Biochemist: The site on this bacteriophage-related protein from Ralstonia mixes hydrophobic helical surfaces with charged and polar groups. How does a 93-residue minibinder cover the former while satisfying the latter?

The target is: MLDFNHRNHRPKTRSAIEPRRTRRAARPRPLVTMRVVERLLLRHINAPVTGLMPEQRLILAVLCQAIADARYGENRSVQEDAERFLRGGDLAQVAGLIDLNPAFVREVAVKTGYLLAAADELQERSADARLQ

The starting binder is: SAENEPRIMGLTSAELRAEIAREARDDEANGEDPWEPFKTSEEEIERAVEEIAEHLLKASPEHRAKTIEIAERSARNSLKGRPFAEGWLAKLR

Computed backbone of the complex, before any changes:
Amino acid sequence: MLDFNHRNHRPKTRSAIEPRRTRRAARPRPLVTMRVVERLLLRHINAPVTGLMPEQRLILAVLCQAIADARYGENRSVQEDAERFLRGGDLAQVAGLIDLNPAFVREVAVKTGYLLAAADELQERSADARLQ
Amino acid sequence: SAENEPRIMGLTSAELRAEIAREARDDEANGEDPWEPFKTSEEEIERAVEEIAEHLLKASPEHRAKTIEIAERSARNSLKGRPFAEGWLAKLR
């Protein structure tokens, strides 16, 4: 029995475990590891000759964790929090602390396949609605 | 045209895509799997917090204040309510 997508229906809970094999799993695989994501961001941080300052490393780790969580967060709440952070204005405040352009961070996350682009997210939601 | 394409951090969208494609080929050649979960960032955060603490012991008052400001702003603005973010902020204070 193959269900196309897990629906957020409460009535038939047994399908909540199985069905949709998840829309999340159907998203493109990331093209690169998080080590590469980190390297792409690091390449564009203006750092002292001696390497990143500890505070820059901390901010970079926060950005990388958000990107990873958007795709592989342990549960939907974590994923949604990460997506919200990456799509909202909070990203600009955090990335700006290390002189990273928030649009660049977002583009890296989208183009590496960790963050679904806003247009693709809307299309995916619309398609799901029609299937119901 | 390419000259009119906006650059972000010195790269056009096409250049960024090319860089990612190159890295993807390198990952594949080295047997890396992008499907692997991002591991244990808590351990990296703890190391970073310890390093920041060591710097704070030796830092000028201005550098100390800037470091604390960055840590507080990061905790408030990113991934609000995540246990690791709250924990490392508490350690810095």

Structural biologist: Every structure and every shift in binding here comes from computation, not measurement. Each round makes replacements in the parent, the best binder so far, and is compared with it.

Biochemist: What does I45M do in the binder's helix 2?

Structural biologist: It scores level with the parent, which stays. Neither side chain touches the target consistently, although binder Phe84 loses its contact with target Gln65.

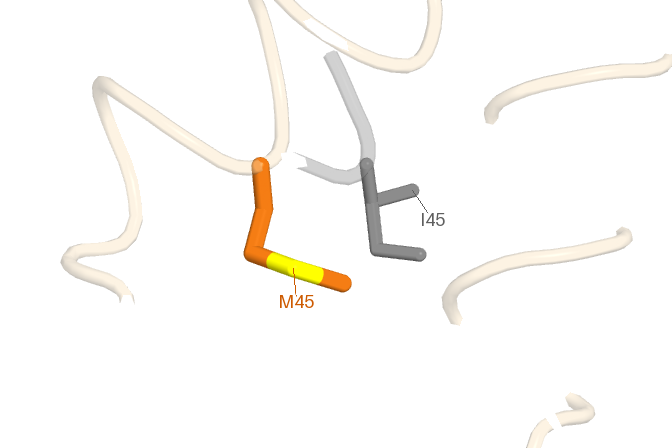
I45M, with the old binder overlaid on the new pose, shows the old side chain gray and the new orange, with no target residue (blue in close-ups) near enough to draw. Only one of the repeated predictions is pictured each time, with dashes for its possible hydrogen bonds; the discussion ignores those that don't recur across predictions.

Biochemist: And R17Y with I20W, in helix 1?

Structural biologist: That pair scores far below the parent. Arg17 sits near a like charge, target Lys111, while Ile20 nestles against target Leu31, Lys111 and Thr112. Tryptophan may be too bulky there, but the variant cannot be placed reliably, and neither replacement is tested alone.

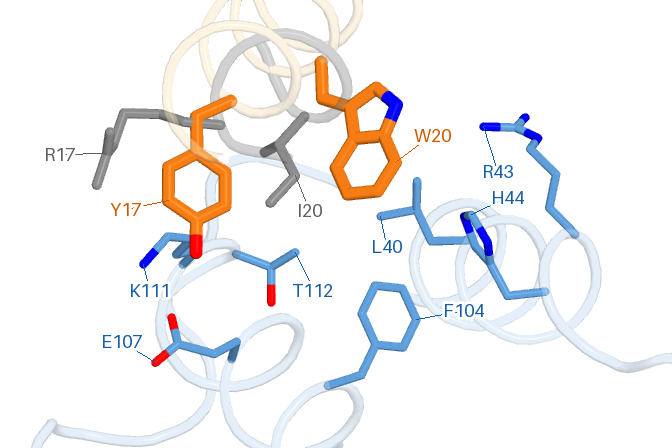
I20W and R17Y are overlaid on the earlier pose, near target Leu40, Phe104, Lys111 and Thr112.

Biochemist: What about D27E in helix 1 and P34G in the following loop?

Structural biologist: Binding is about as likely, by the model, so neither is kept. Glu27 preserves aspartate's hydrogen bonds to target Thr33. Gly34 gives up proline's packing on target Pro30, Leu31 and Val32, but the binder shifts and its Trp35 meets target Val32 and Thr33, perhaps compensating.

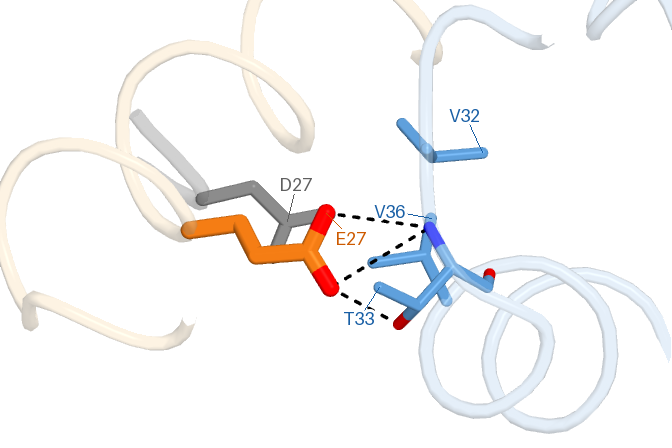
D27E is shown with target Val32, Thr33 and Val36.

Biochemist: Suppose A24I in helix 1 joins H63F and N77K in helix 3?

Structural biologist: The variant scores below the parent. Ala24 and His63 only graze the target, whereas Asn77 hydrogen-bonds to target Gln93. Crowding or loss of that bond could matter, but without a dependable pose the cause stays open.

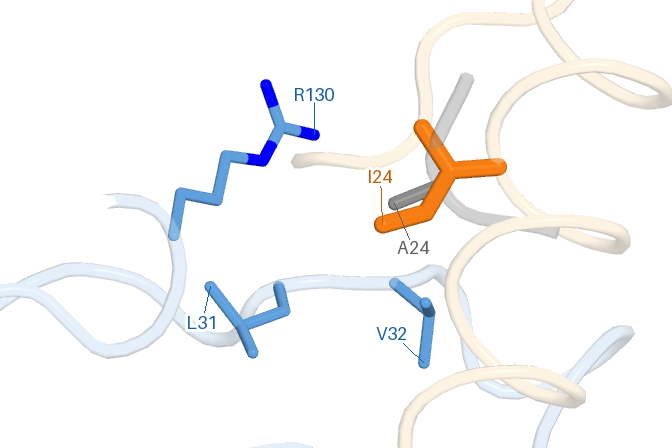
A24I appears beside target Leu31, Val32 and Arg130.

Biochemist: How do W35D in the loop and W88L in helix 4 fare?

Structural biologist: By the model, this design is far more likely to bind, and it becomes the parent. Trp35 lies against target Arg29, Arg71 and Tyr72; aspartate instead forms a salt bridge with Arg29 and a hydrogen bond to Tyr72. Leu88 loses tryptophan's contact with target Leu58, which binder Phe84 now reaches. A carboxylate plausibly suits that basic patch, though the credit belongs to the pair.

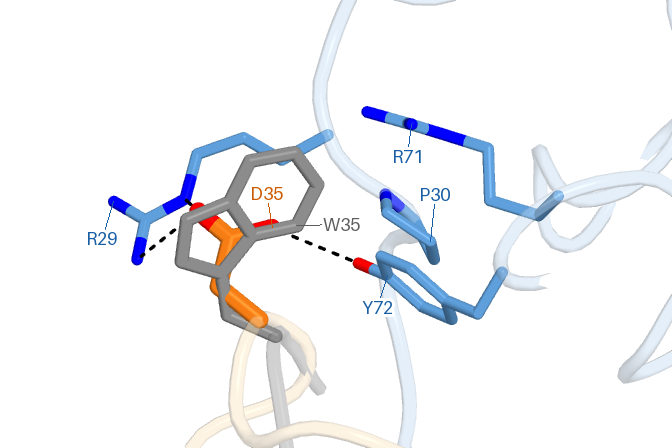
W35D is drawn with target Arg29, Pro30, Arg71 and Tyr72.

Biochemist: What follows from M9G in the opening loop and T67Y in helix 3?

Structural biologist: They score below the new parent. Glycine sheds methionine's packing on target His44, Asn101 and Phe104. Tyr67 stays against target Pro54 and Glu55 but lacks threonine's hydrogen bond to Glu55. The two losses may add up.

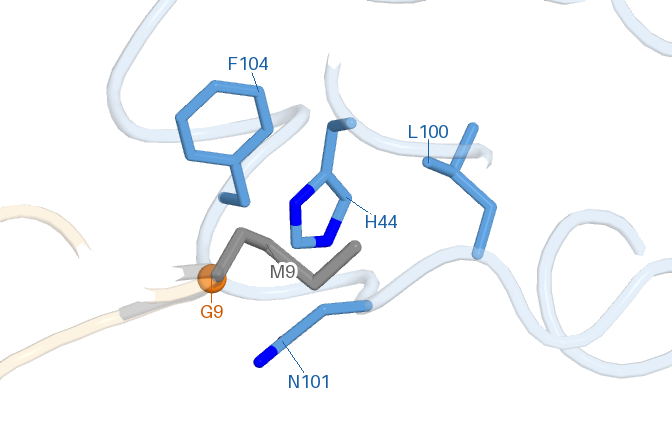
M9G is shown near target His44, Leu100, Asn101 and Phe104.

Biochemist: And A48L in helix 2 with S74L in helix 3?

Structural biologist: This round scores above the parent, and both replacements carry forward. Position 48 just brushes target Ala61 either way. Ser74 scarcely reaches the target, whereas leucine packs against its Leu58, Ile59 and Val94. Filling that hydrophobic patch is the likelier explanation, though it is not isolated.

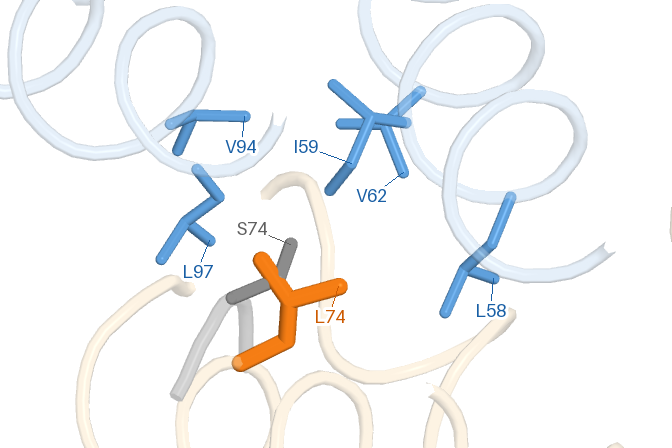
S74L appears among target Leu58, Ile59, Val62, Val94 and Leu97.

Biochemist: What about I8R in the opening loop, with T67W?

Structural biologist: Binding becomes less likely, by the model. Arginine abandons isoleucine's packing on target Asn101, Ala103 and Phe104. Trp67 reaches target Ile59 and Leu97 but forfeits threonine's hydrogen bonds to target Glu55. Either change could contribute.

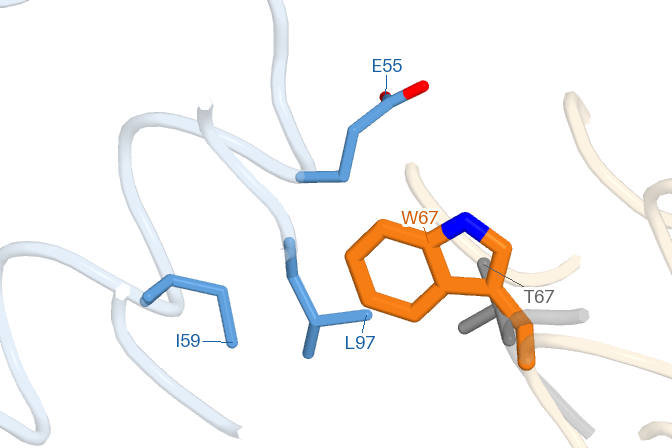
T67W, with the old binder overlaid on the new pose, is shown with target Glu55, Ile59 and Leu97.

Biochemist: And I8W with M9L, in that same loop?

Structural biologist: They score about even with the parent and are left behind. Both positions lose their packing around target Asn101 and Phe104, while binder Lys39 gains a salt bridge to target Glu74. The contacts do not clearly explain this tolerance.

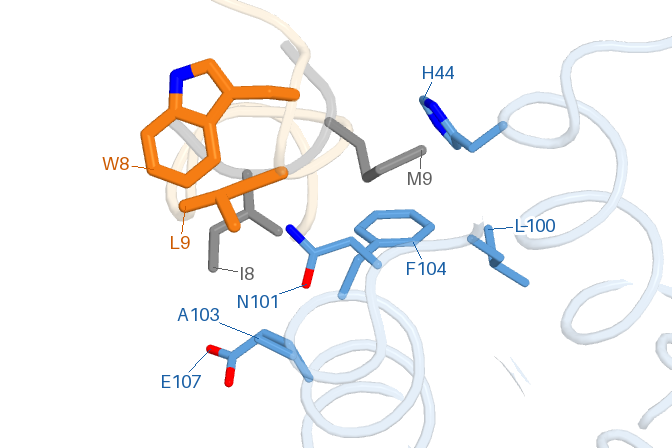
I8W and M9L are drawn near target His44, Asn101, Ala103 and Phe104.

Biochemist: What does K80S do in helix 4?

Structural biologist: It scores above the parent and takes its place. Lysine forms a salt bridge with target Asp69 and touches target Ala66, Ala82 and Phe85. Serine hydrogen-bonds to that aspartate and sits against target Gln65 and Ala66. A short polar group seems to fit better here than a long charged one.

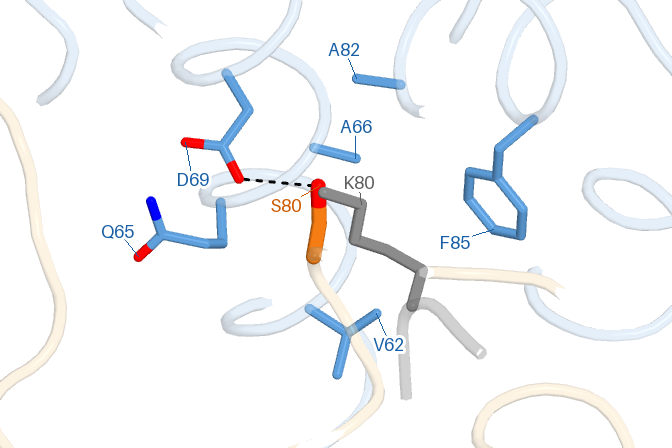
K80S is shown with target Gln65, Ala66, Asp69 and Phe85.

Biochemist: Back in helix 1, what about D27P?

Structural biologist: The model makes this variant less likely to bind. Proline loses aspartate's hydrogen bonds and packing with target Thr33, and binder Pro34 lets go of target Arg29, Pro30 and Val32. Lacking a backbone NH, proline may distort the helix and adjoining loop.

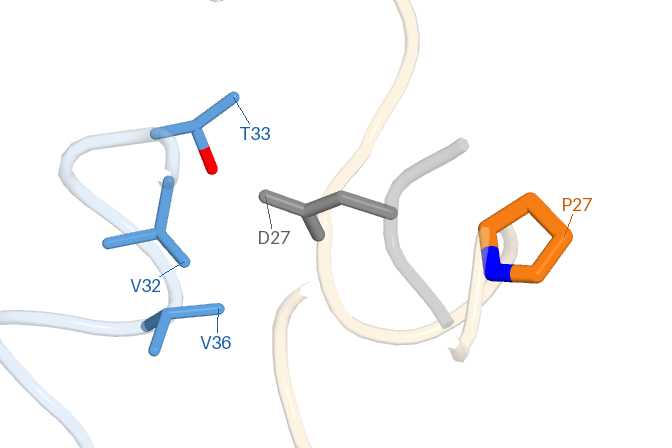
D27P appears beside target Val32, Thr33 and Val36.

Biochemist: And D27V?

Structural biologist: That roughly ties with the parent, so aspartate stays. Valine also loses the hydrogen bonds, but rests against target Val32 and Thr33, while binder Glu32 bonds to that threonine. Those bonds from position 27 therefore look dispensable, supporting a backbone explanation for proline.

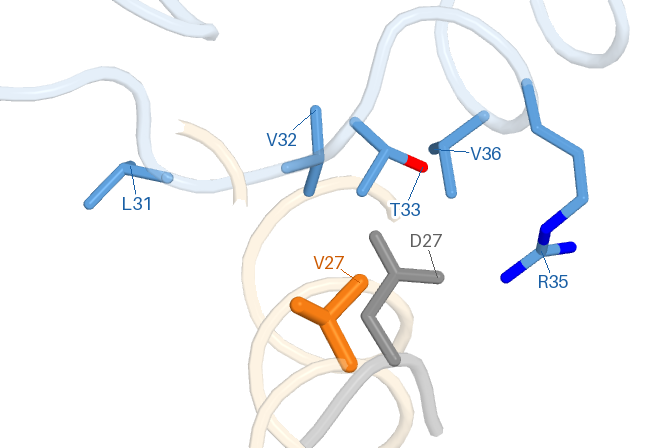
D27V is drawn with target Val32, Thr33, Arg35 and Val36.

Biochemist: How about L16R in helix 1 and I70Y in helix 3?

Structural biologist: Together they score below the parent. Arg16 gains a salt bridge to target Glu107 but loses leucine's packing on target Val108 and Lys111. Tyr70 keeps target Leu97 while trading target Gln93 and Val94 for Ile59. The ion pair may not repay the lost packing.

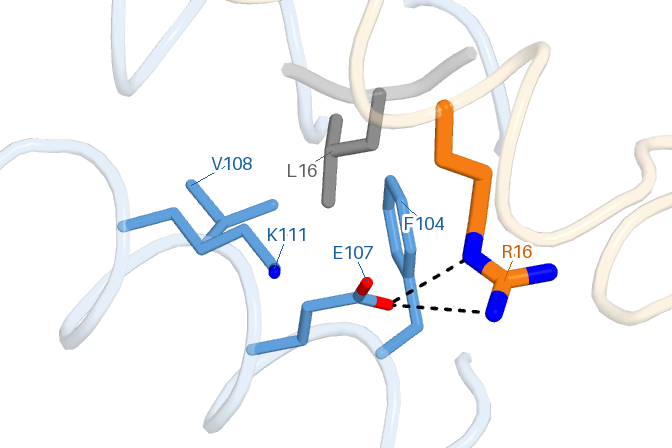
L16R is shown with target Phe104, Glu107, Val108 and Lys111.

Biochemist: What happens with E23I, A24I and P34M, across helix 1 and the loop?

Structural biologist: That design is far less likely to bind, by the model. Ile23 cannot make glutamate's salt bridges to target Arg39 and Arg43. Ile24 presses on target Val32, and Met34 loses proline's contacts along target Arg29 to Val32. The missing charge is a plausible culprit, but the three effects cannot be separated.

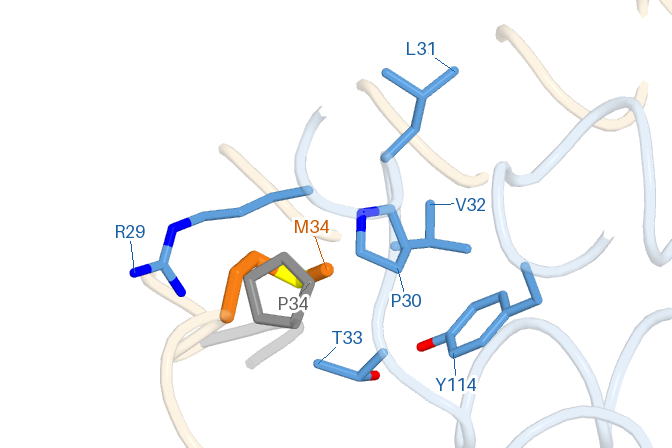
P34M appears near target Arg29, Pro30, Leu31, Val32 and Thr33.

Biochemist: And M9G paired with P34A?

Structural biologist: Predicted binding is essentially unchanged, and the parent stays. Gly9 swaps methionine's packing for a backbone hydrogen bond to target His44. Ala34 retains target Pro30 and Val32, and its backbone bonds to target Tyr72. So M9G is not costly in every setting.

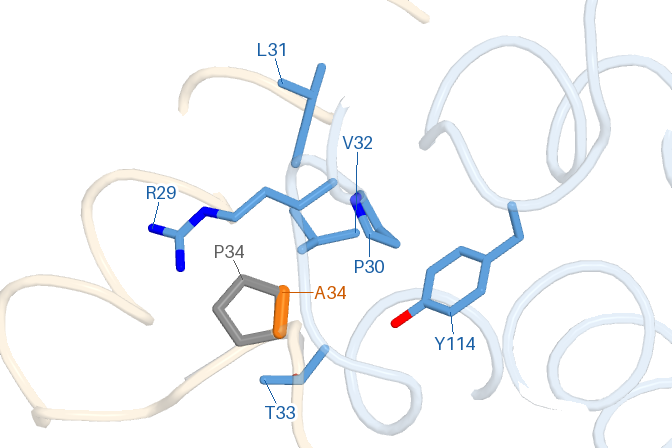
P34A is drawn with target Pro30, Leu31, Val32 and Tyr114.

Biochemist: What about S13A, I52A and T67Y, in helices 1, 2 and 3?

Structural biologist: The trio scores above the parent and is kept. Ala13 drops serine's hydrogen bond to target Lys111. Ala52 keeps target Leu58 and touches Glu55 instead of Pro54. Thr67 only skims target Leu97 in this parent, whereas tyrosine lies against target Glu55, Ile59 and Leu97. Since T67Y also features in a losing pair, its value may depend on context, perhaps room left by Ala52.

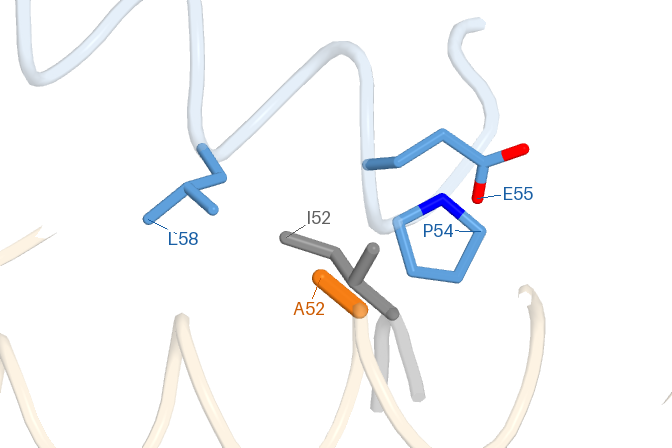
I52A is shown with target Pro54, Glu55 and Leu58.

Biochemist: Which design is best overall?

Structural biologist: This latest one, carrying S13A, W35D, A48L, I52A, T67Y, S74L, K80S and W88L. It scores far above the start, with a confidently predicted interface.

Its sequence is: SAENEPRIMGLTAAELRAEIAREARDDEANGEDPDEPFKTSEEEIERLVEEAAEHLLKASPEHRAKYIEIAERLARNSLSGRPFAEGLLAKLR

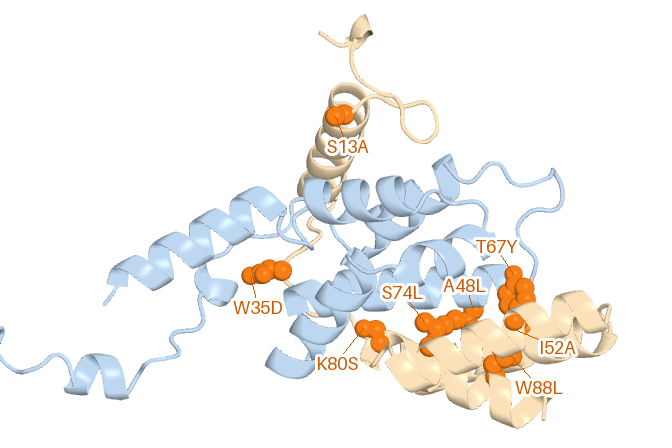
The final complex shows the target pale blue and the binder pale orange, with side chains that differ from the start as orange spheres.

Biochemist: So what does this target want from a binder?

Structural biologist: The predictions favor hydrophobic cover in two areas: binder Leu16 and Ile20 against target Phe104, Val108 and Leu31, and binder Tyr67, Ile70, Leu74 and Phe84 across target Leu58, Ile59, Val62, Val94 and Leu97. Around these, they favor acidic binder residues, with Glu19 and Glu23 facing target Arg43 and Asp35 beside target Tyr72, plus a small hydrogen-bonding residue at binder position 80 for target Asp69. Only that serine's benefit is isolated.

They disfavor proline at binder position 27. Combined replacements also argue, less directly, against arginine at 8 or 16, bulkier residues at 20 or 24, and removing the charge at 23.